Designing a minibinder against an archaeal peptide deformylase

The target is peptide deformylase from an Altiarchaeales archaeon.

Target sequence: MHLINNKEYSKEDFEKRLRFETEPVKRVTPVLQQVAVDLLEEMYNLNAIGLAANQVGLRMRLCSIDPAFMQNKKMPVIMFNPEVVECGEEFFTSPEGCLSLPGLGLKVPRIRNVKVKFLGLDGKEYTIEDDNSLLSAVIQHEIDHLDGFLMTDRSLEKIEINYNTEV

Starting binder, 82 residues: RRVYRARLRNGTATLTLLASDDGTETYRLDVHDRRTGEDWTFTVTITGNRVTPDEDDRPRFMRLLFGSDGLILVLIAHVAFR

The binder's strand 1 pairs with the target's C-terminal strand, while strand 5 and the preceding loop run along target Glu89 to Phe91. Helix 1 sets Phe66 among target Val84, Cys87, Ile111 and Val114, and helix 2 covers target Phe91, Pro109, Leu156 and Ile159.

All structures and binding changes here come from computation, with nothing measured at the bench. Each round mutates the incumbent, the best binder so far.

1. What happens with R1I in strand 1 and V51K in strand 5? Result: The pair is predicted to destabilize the complex severely, leaving no reliable pose. In the incumbent, both positions form backbone hydrogen bonds, Arg1 with target Glu166 and Val51 with target Glu89. Val51 also rests on target Phe91, where a charged lysine may fit poorly.

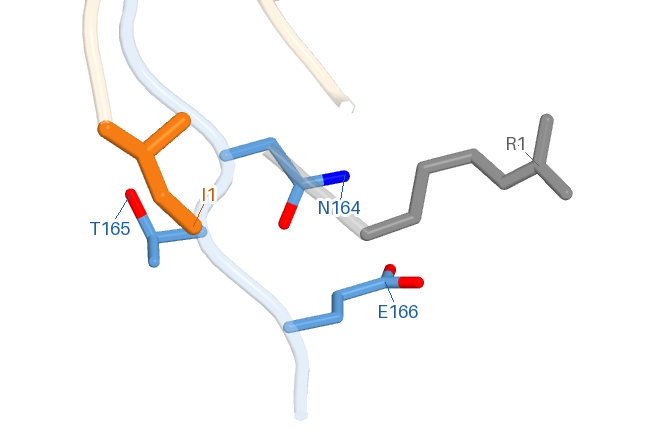
R1I, overlaid on the earlier pose, by target Asn164 to Glu166, with the old side chain gray, the new orange and the target blue. Throughout, dashed lines are the polar contacts of just the one model drawn; the description keeps to bonds found in a majority of the models.

2. How do R5M in strand 1 and F66W in helix 1 fare? Result: The variant underperforms in silico. Met5 gains a backbone hydrogen bond to target Asn162, and Trp66 keeps the phenylalanine's partners, but binder Met62 loses target Cys87. The larger ring may crowd its neighbor.

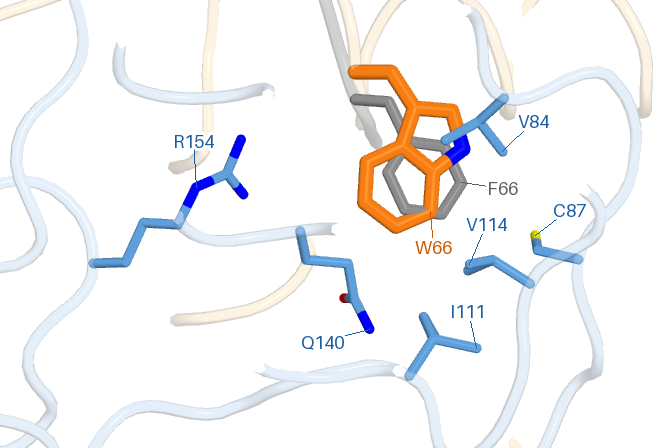
F66W among target Val84, Cys87, Ile111 and Val114.

3. What about S68Y in the loop between the helices, with V74K in helix 2? Result: Predicted binding is essentially unchanged. Tyr68 gives up a hydrogen bond from the serine's backbone to target Arg154. Lys74 loses the valine's contact with target Leu156 but hydrogen-bonds to the target backbone at Asp153 and Ser155, so gains and losses may cancel.

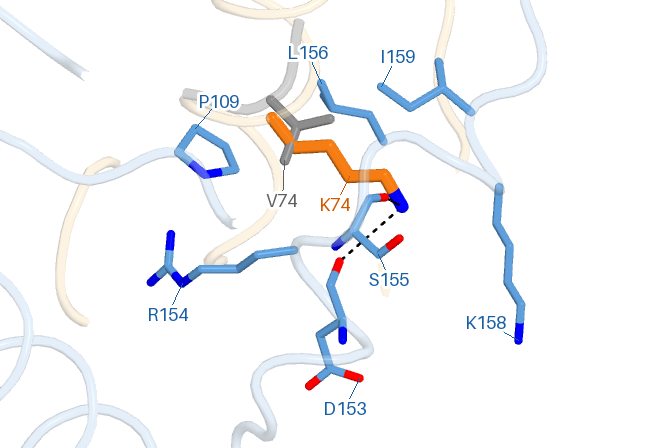
V74K near target Asp153, Arg154 and Ser155.

4. What follows from N49M, just before strand 5, and T52R within it? Result: This is a better predicted binder and becomes the incumbent. Met49 trades the asparagine's side-chain hydrogen bonds for packing on target Phe91 and Phe92. Arg52 loses the threonine's hydrogen bond to target Glu89 but stays against it, bringing a complementary charge. Either mutation could be responsible.

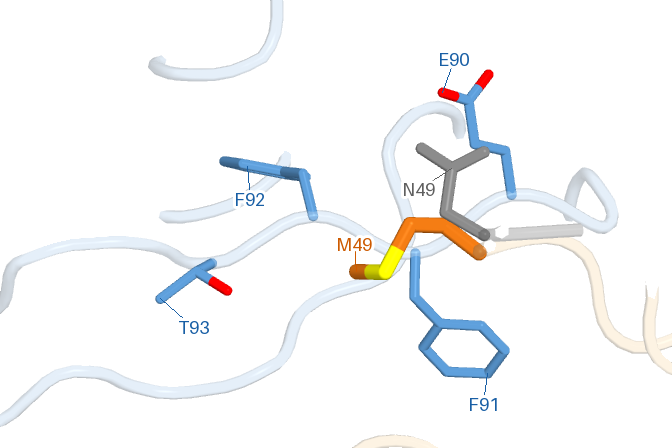
N49M beside target Glu90, Phe91 and Phe92.

5. What does R9I do alone, in the loop after strand 1? Result: It is predicted to weaken binding. Arg9 lies near the like-charged target Arg19 but forms a salt bridge with target Asp153, whereas isoleucine makes no lasting contact. Binder Leu65 also loses its backbone hydrogen bond to target Arg154. These losses apparently outweigh any relief from repulsion.

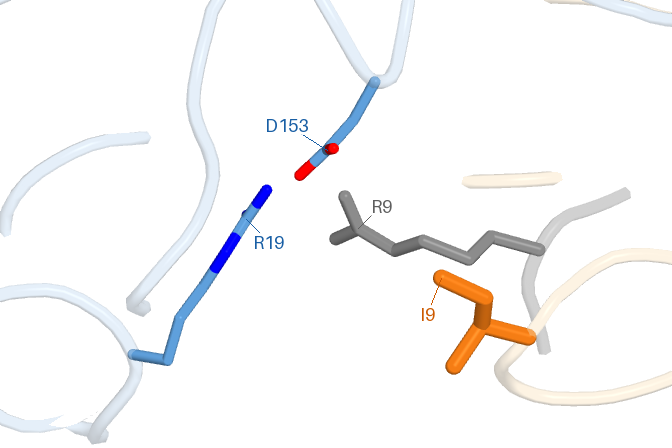
R9I with target Arg19 and Asp153.

6. And L8Q, next door in strand 1? Result: The mutation is predicted to stabilize the complex and is carried forward. Leucine packs on target Ile159; glutamine instead hydrogen-bonds to the backbone of target Asp153. Binder Arg35 also reaches target Asp147 and Phe149, though backbone bonds from binder Arg7 and Leu65 are missing. An amide seems well suited to this spot beside accessible target backbone.

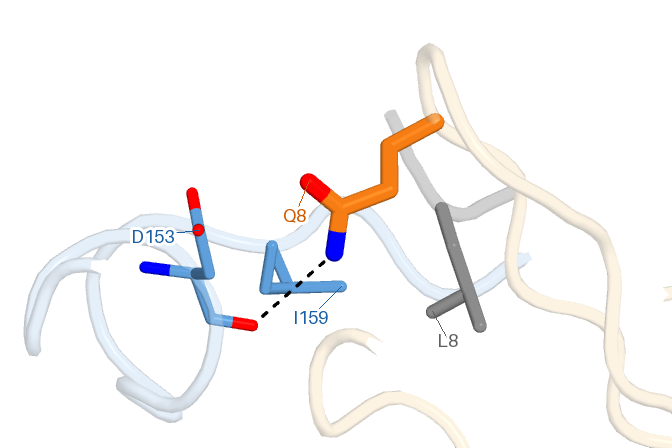
L8Q near target Asp153 and Ile159.

7. What comes of R1Y in strand 1, R52N in strand 5, S68M between the helices and V74Q in helix 2? Result: By the model, this variant is far less likely to bind. No dependable pose emerges. The incumbent's Arg52 forms a salt bridge with target Glu89, which neutral asparagine cannot do, and its Val74 touches target Leu156 and Ile159. No single cause can be isolated.

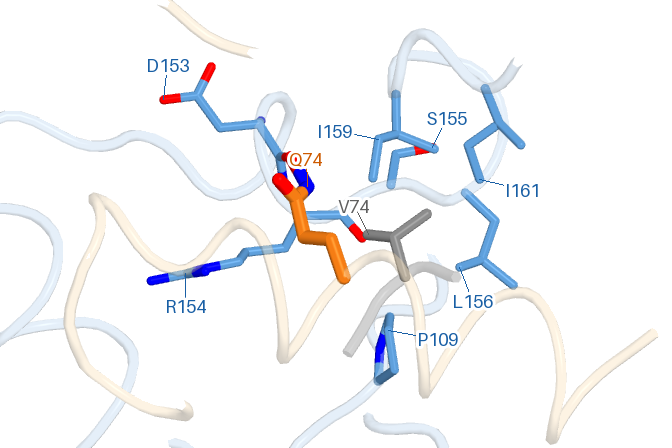
V74Q near target Arg154, Leu156 and Ile159.

8. How does the binder respond to R2Q and R5L in strand 1, plus R58L and M62H in helix 1? Result: It underperforms badly in silico. Gln2 still touches target Tyr163, but Leu5 loses the backbone bond to target Asn162, Leu58 the salt bridge to target Glu89, and His62 the packing on target Val85. The damage may be cumulative.

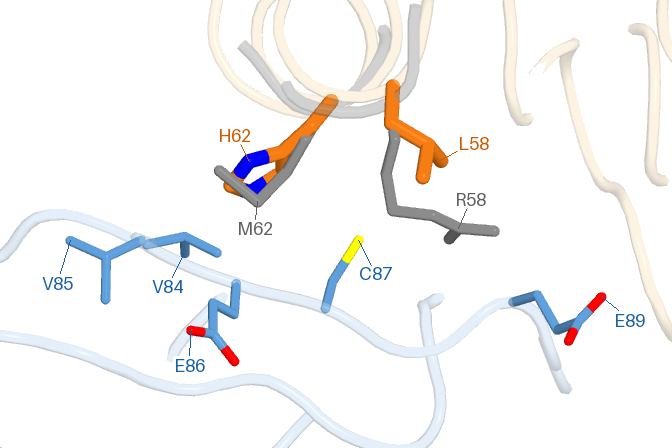
M62H and R58L along target Val85 to Glu89.

9. What of V51L and R52P in strand 5, with V74T and A80H in helix 2? Result: The set is predicted to weaken binding sharply, and the binder cannot be placed with confidence. Proline lacks both the amide hydrogen that suits a strand and the charge that pairs with target Glu89. Histidine may also be too bulky where Ala80 meets target Phe91.

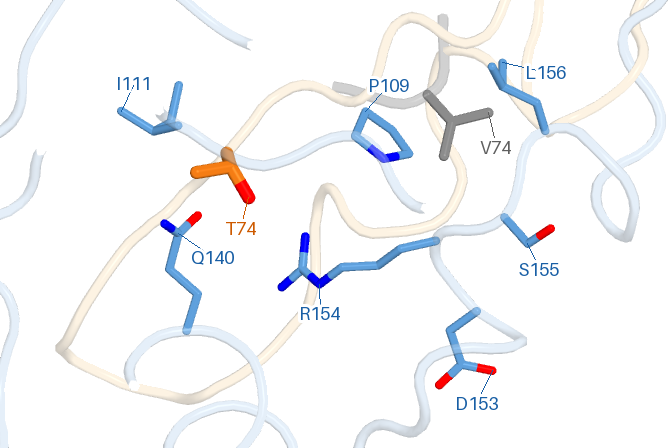
V74T, superposed on the earlier pose, near target Pro109, Arg154 and Leu156.

10. Where do Y4H and R7N in strand 1 lead, together with the loop mutations R35Y and M49H? Result: They give a much poorer predicted binder, with no trustworthy pose. In the incumbent, Tyr4 lies against target Ile161 and Tyr163, Arg35 against target Phe149, and Met49 against target Phe91. Histidine at position 4 offers less nonpolar surface, one possible cause among several.

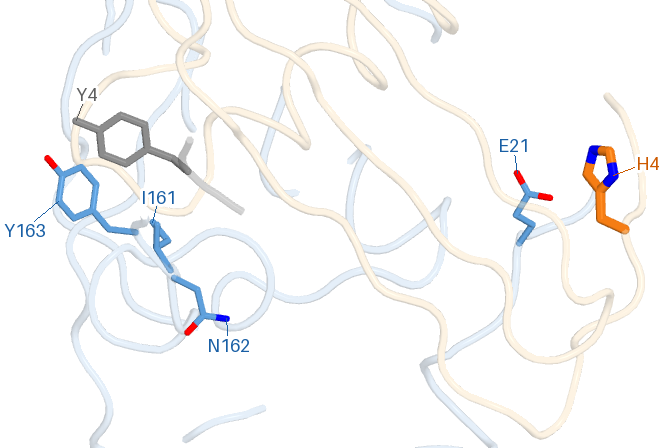
Y4H, placed on the earlier pose, beside target Ile161 and Tyr163.

11. What if helix 2 takes L71Y, V74W, H78M and F81V? Result: The variant is less likely to bind, by the model. The helix changes partners: Trp74 and Met78 now meet target Phe91 and Pro109, Tyr71 moves from target Ile159 to Phe149 and Arg154, and Val81 loses contact. Binder Val3 also loses its backbone bond to target Asn164. The added bulk may shift the binder at the expense of strand pairing.

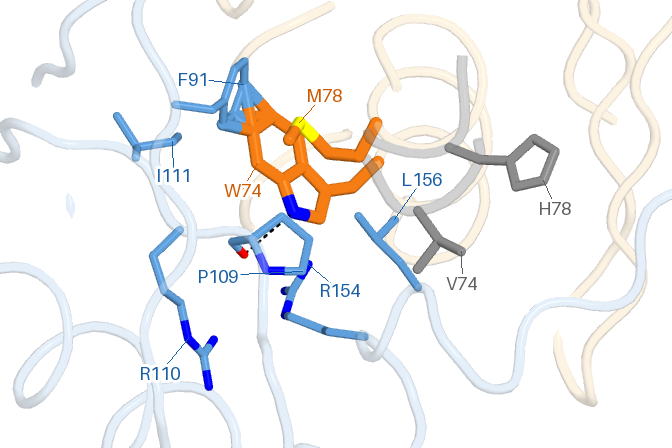
V74W and H78M near target Phe91 and Pro109, with the old binder laid onto the new pose.

12. How does M49D, before strand 5, combine with V74K in helix 2? Result: The pair is predicted to destabilize the complex strongly. Asp49 gives up side-chain packing on target Phe91 and puts a negative charge beside target Glu90. Lys74 again bonds to the backbone of target Asp153. Since round 3 tolerates that lysine, albeit in another background, repulsion at position 49 is the likelier cause.

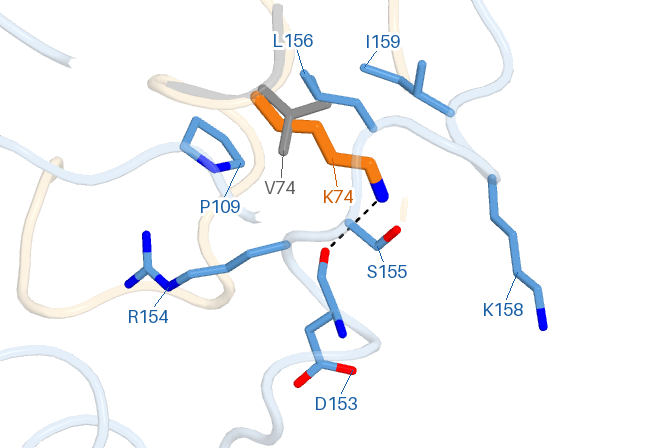
V74K by target Asp153, Arg154 and Leu156.

13. What is the effect of A6Y and R7Q in strand 1, S68L between the helices and L73G in helix 2? Result: The design falls far short of the incumbent in silico. Tyr6 gains packing on target Ile159 and Ile161, but Leu68 loses the backbone bond to target Arg154. Gly73 forfeits the leucine's packing on target Phe91, Pro109, Arg110 and Ile111, plausibly leaving a cavity and loosening the helix.

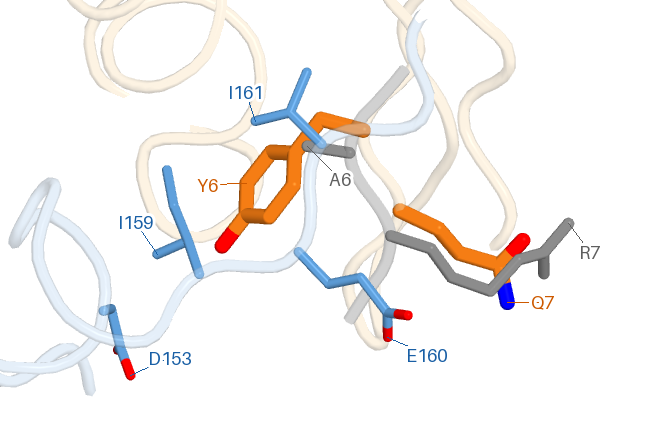
A6Y and R7Q along target Ile159 to Ile161.

14. What do R5S in strand 1 and L75E in helix 2 bring? Result: They are predicted to weaken binding greatly, and no credible pose is found. The incumbent's Arg5 bonds to target Asn162 through its backbone, which serine could also do. Leu75 packs on target Ile161, a greasy neighbor for a carboxylate, making L75E the more plausible cause.

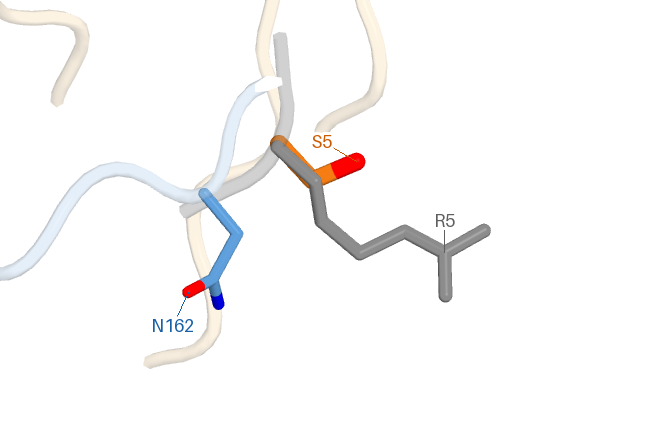
R5S, overlaid on the earlier pose, next to target Asn162.

15. And M49A before strand 5, with L75S in helix 2? Result: This is a far poorer predicted binder. Ala49 keeps only the backbone bond to target Phe91, and Ser75 loses target Ile161. Strand 1 also lets go of target Asn162 to Asn164, suggesting that Leu75 helps hold that target strand in place.

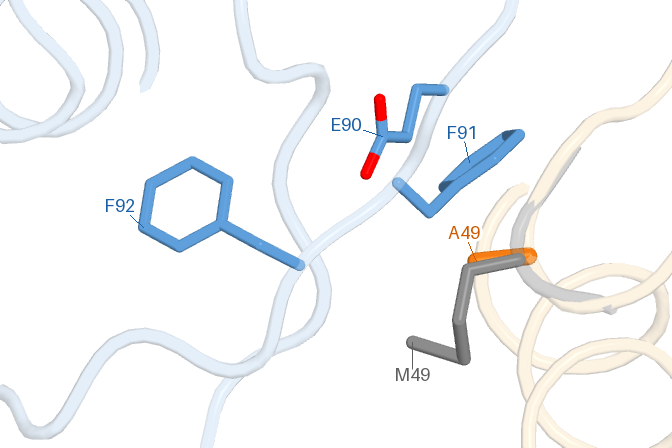
M49A beside target Glu90, Phe91 and Phe92.

16. What happens with R5S in strand 1, M49N before strand 5, and H78Y and F81T in helix 2? Result: The variant outperforms in silico and becomes the incumbent. Ser5 keeps the backbone bond to target Asn162, adding to the suspicion on L75E. The restored Asn49 hydrogen-bonds to target Glu90 and the Phe91 backbone. Tyr78 reaches target Leu156 as well as Ile161, perhaps covering for Phe81, whose replacement makes no lasting contact. The credit cannot be divided.

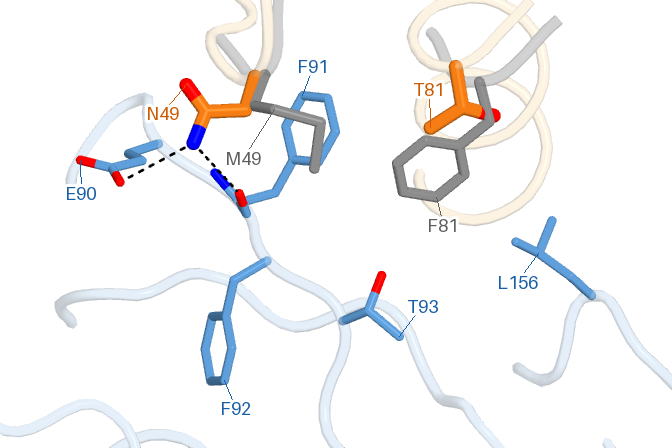
M49N and F81T with target Glu90, Phe91, Thr93 and Leu156.

The round 16 design is the overall best, a far better predicted binder than the start. It carries R5S, L8Q, T52R, H78Y and F81T.

Final sequence: RRVYSARQRNGTATLTLLASDDGTETYRLDVHDRRTGEDWTFTVTITGNRVRPDEDDRPRFMRLLFGSDGLILVLIAYVATR

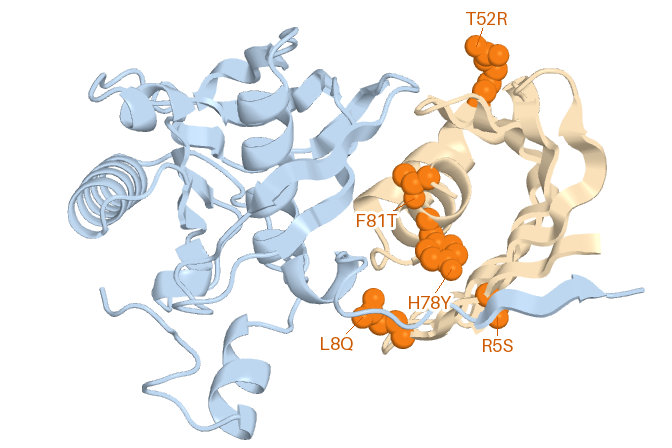
The final complex, target pale blue and binder pale orange, with side chains that differ from the start as orange spheres.

What does this target want? The predictions favor backbone pairing along both of its exposed edges, Asn162 to Glu166 and Glu89 to Phe91. Near the acidic Glu89 and Glu90, they favor arginines at binder positions 50, 52 and 58, and a neutral asparagine or methionine at 49. Between the edges, they favor nonpolar packing by binder Met62, Phe66, Leu73 and Leu75, with Tyr78 over target Leu156 and Ile161. The clearest evidence, from single mutations, supports Gln8 beside target Asp153 and keeping Arg9.

With less certainty, since these mutations come in groups, the predictions argue against an acid at binder position 49, lysine at 51, proline at 52, glycine at 73, polar residues at 75, and tryptophan at 66 or 74.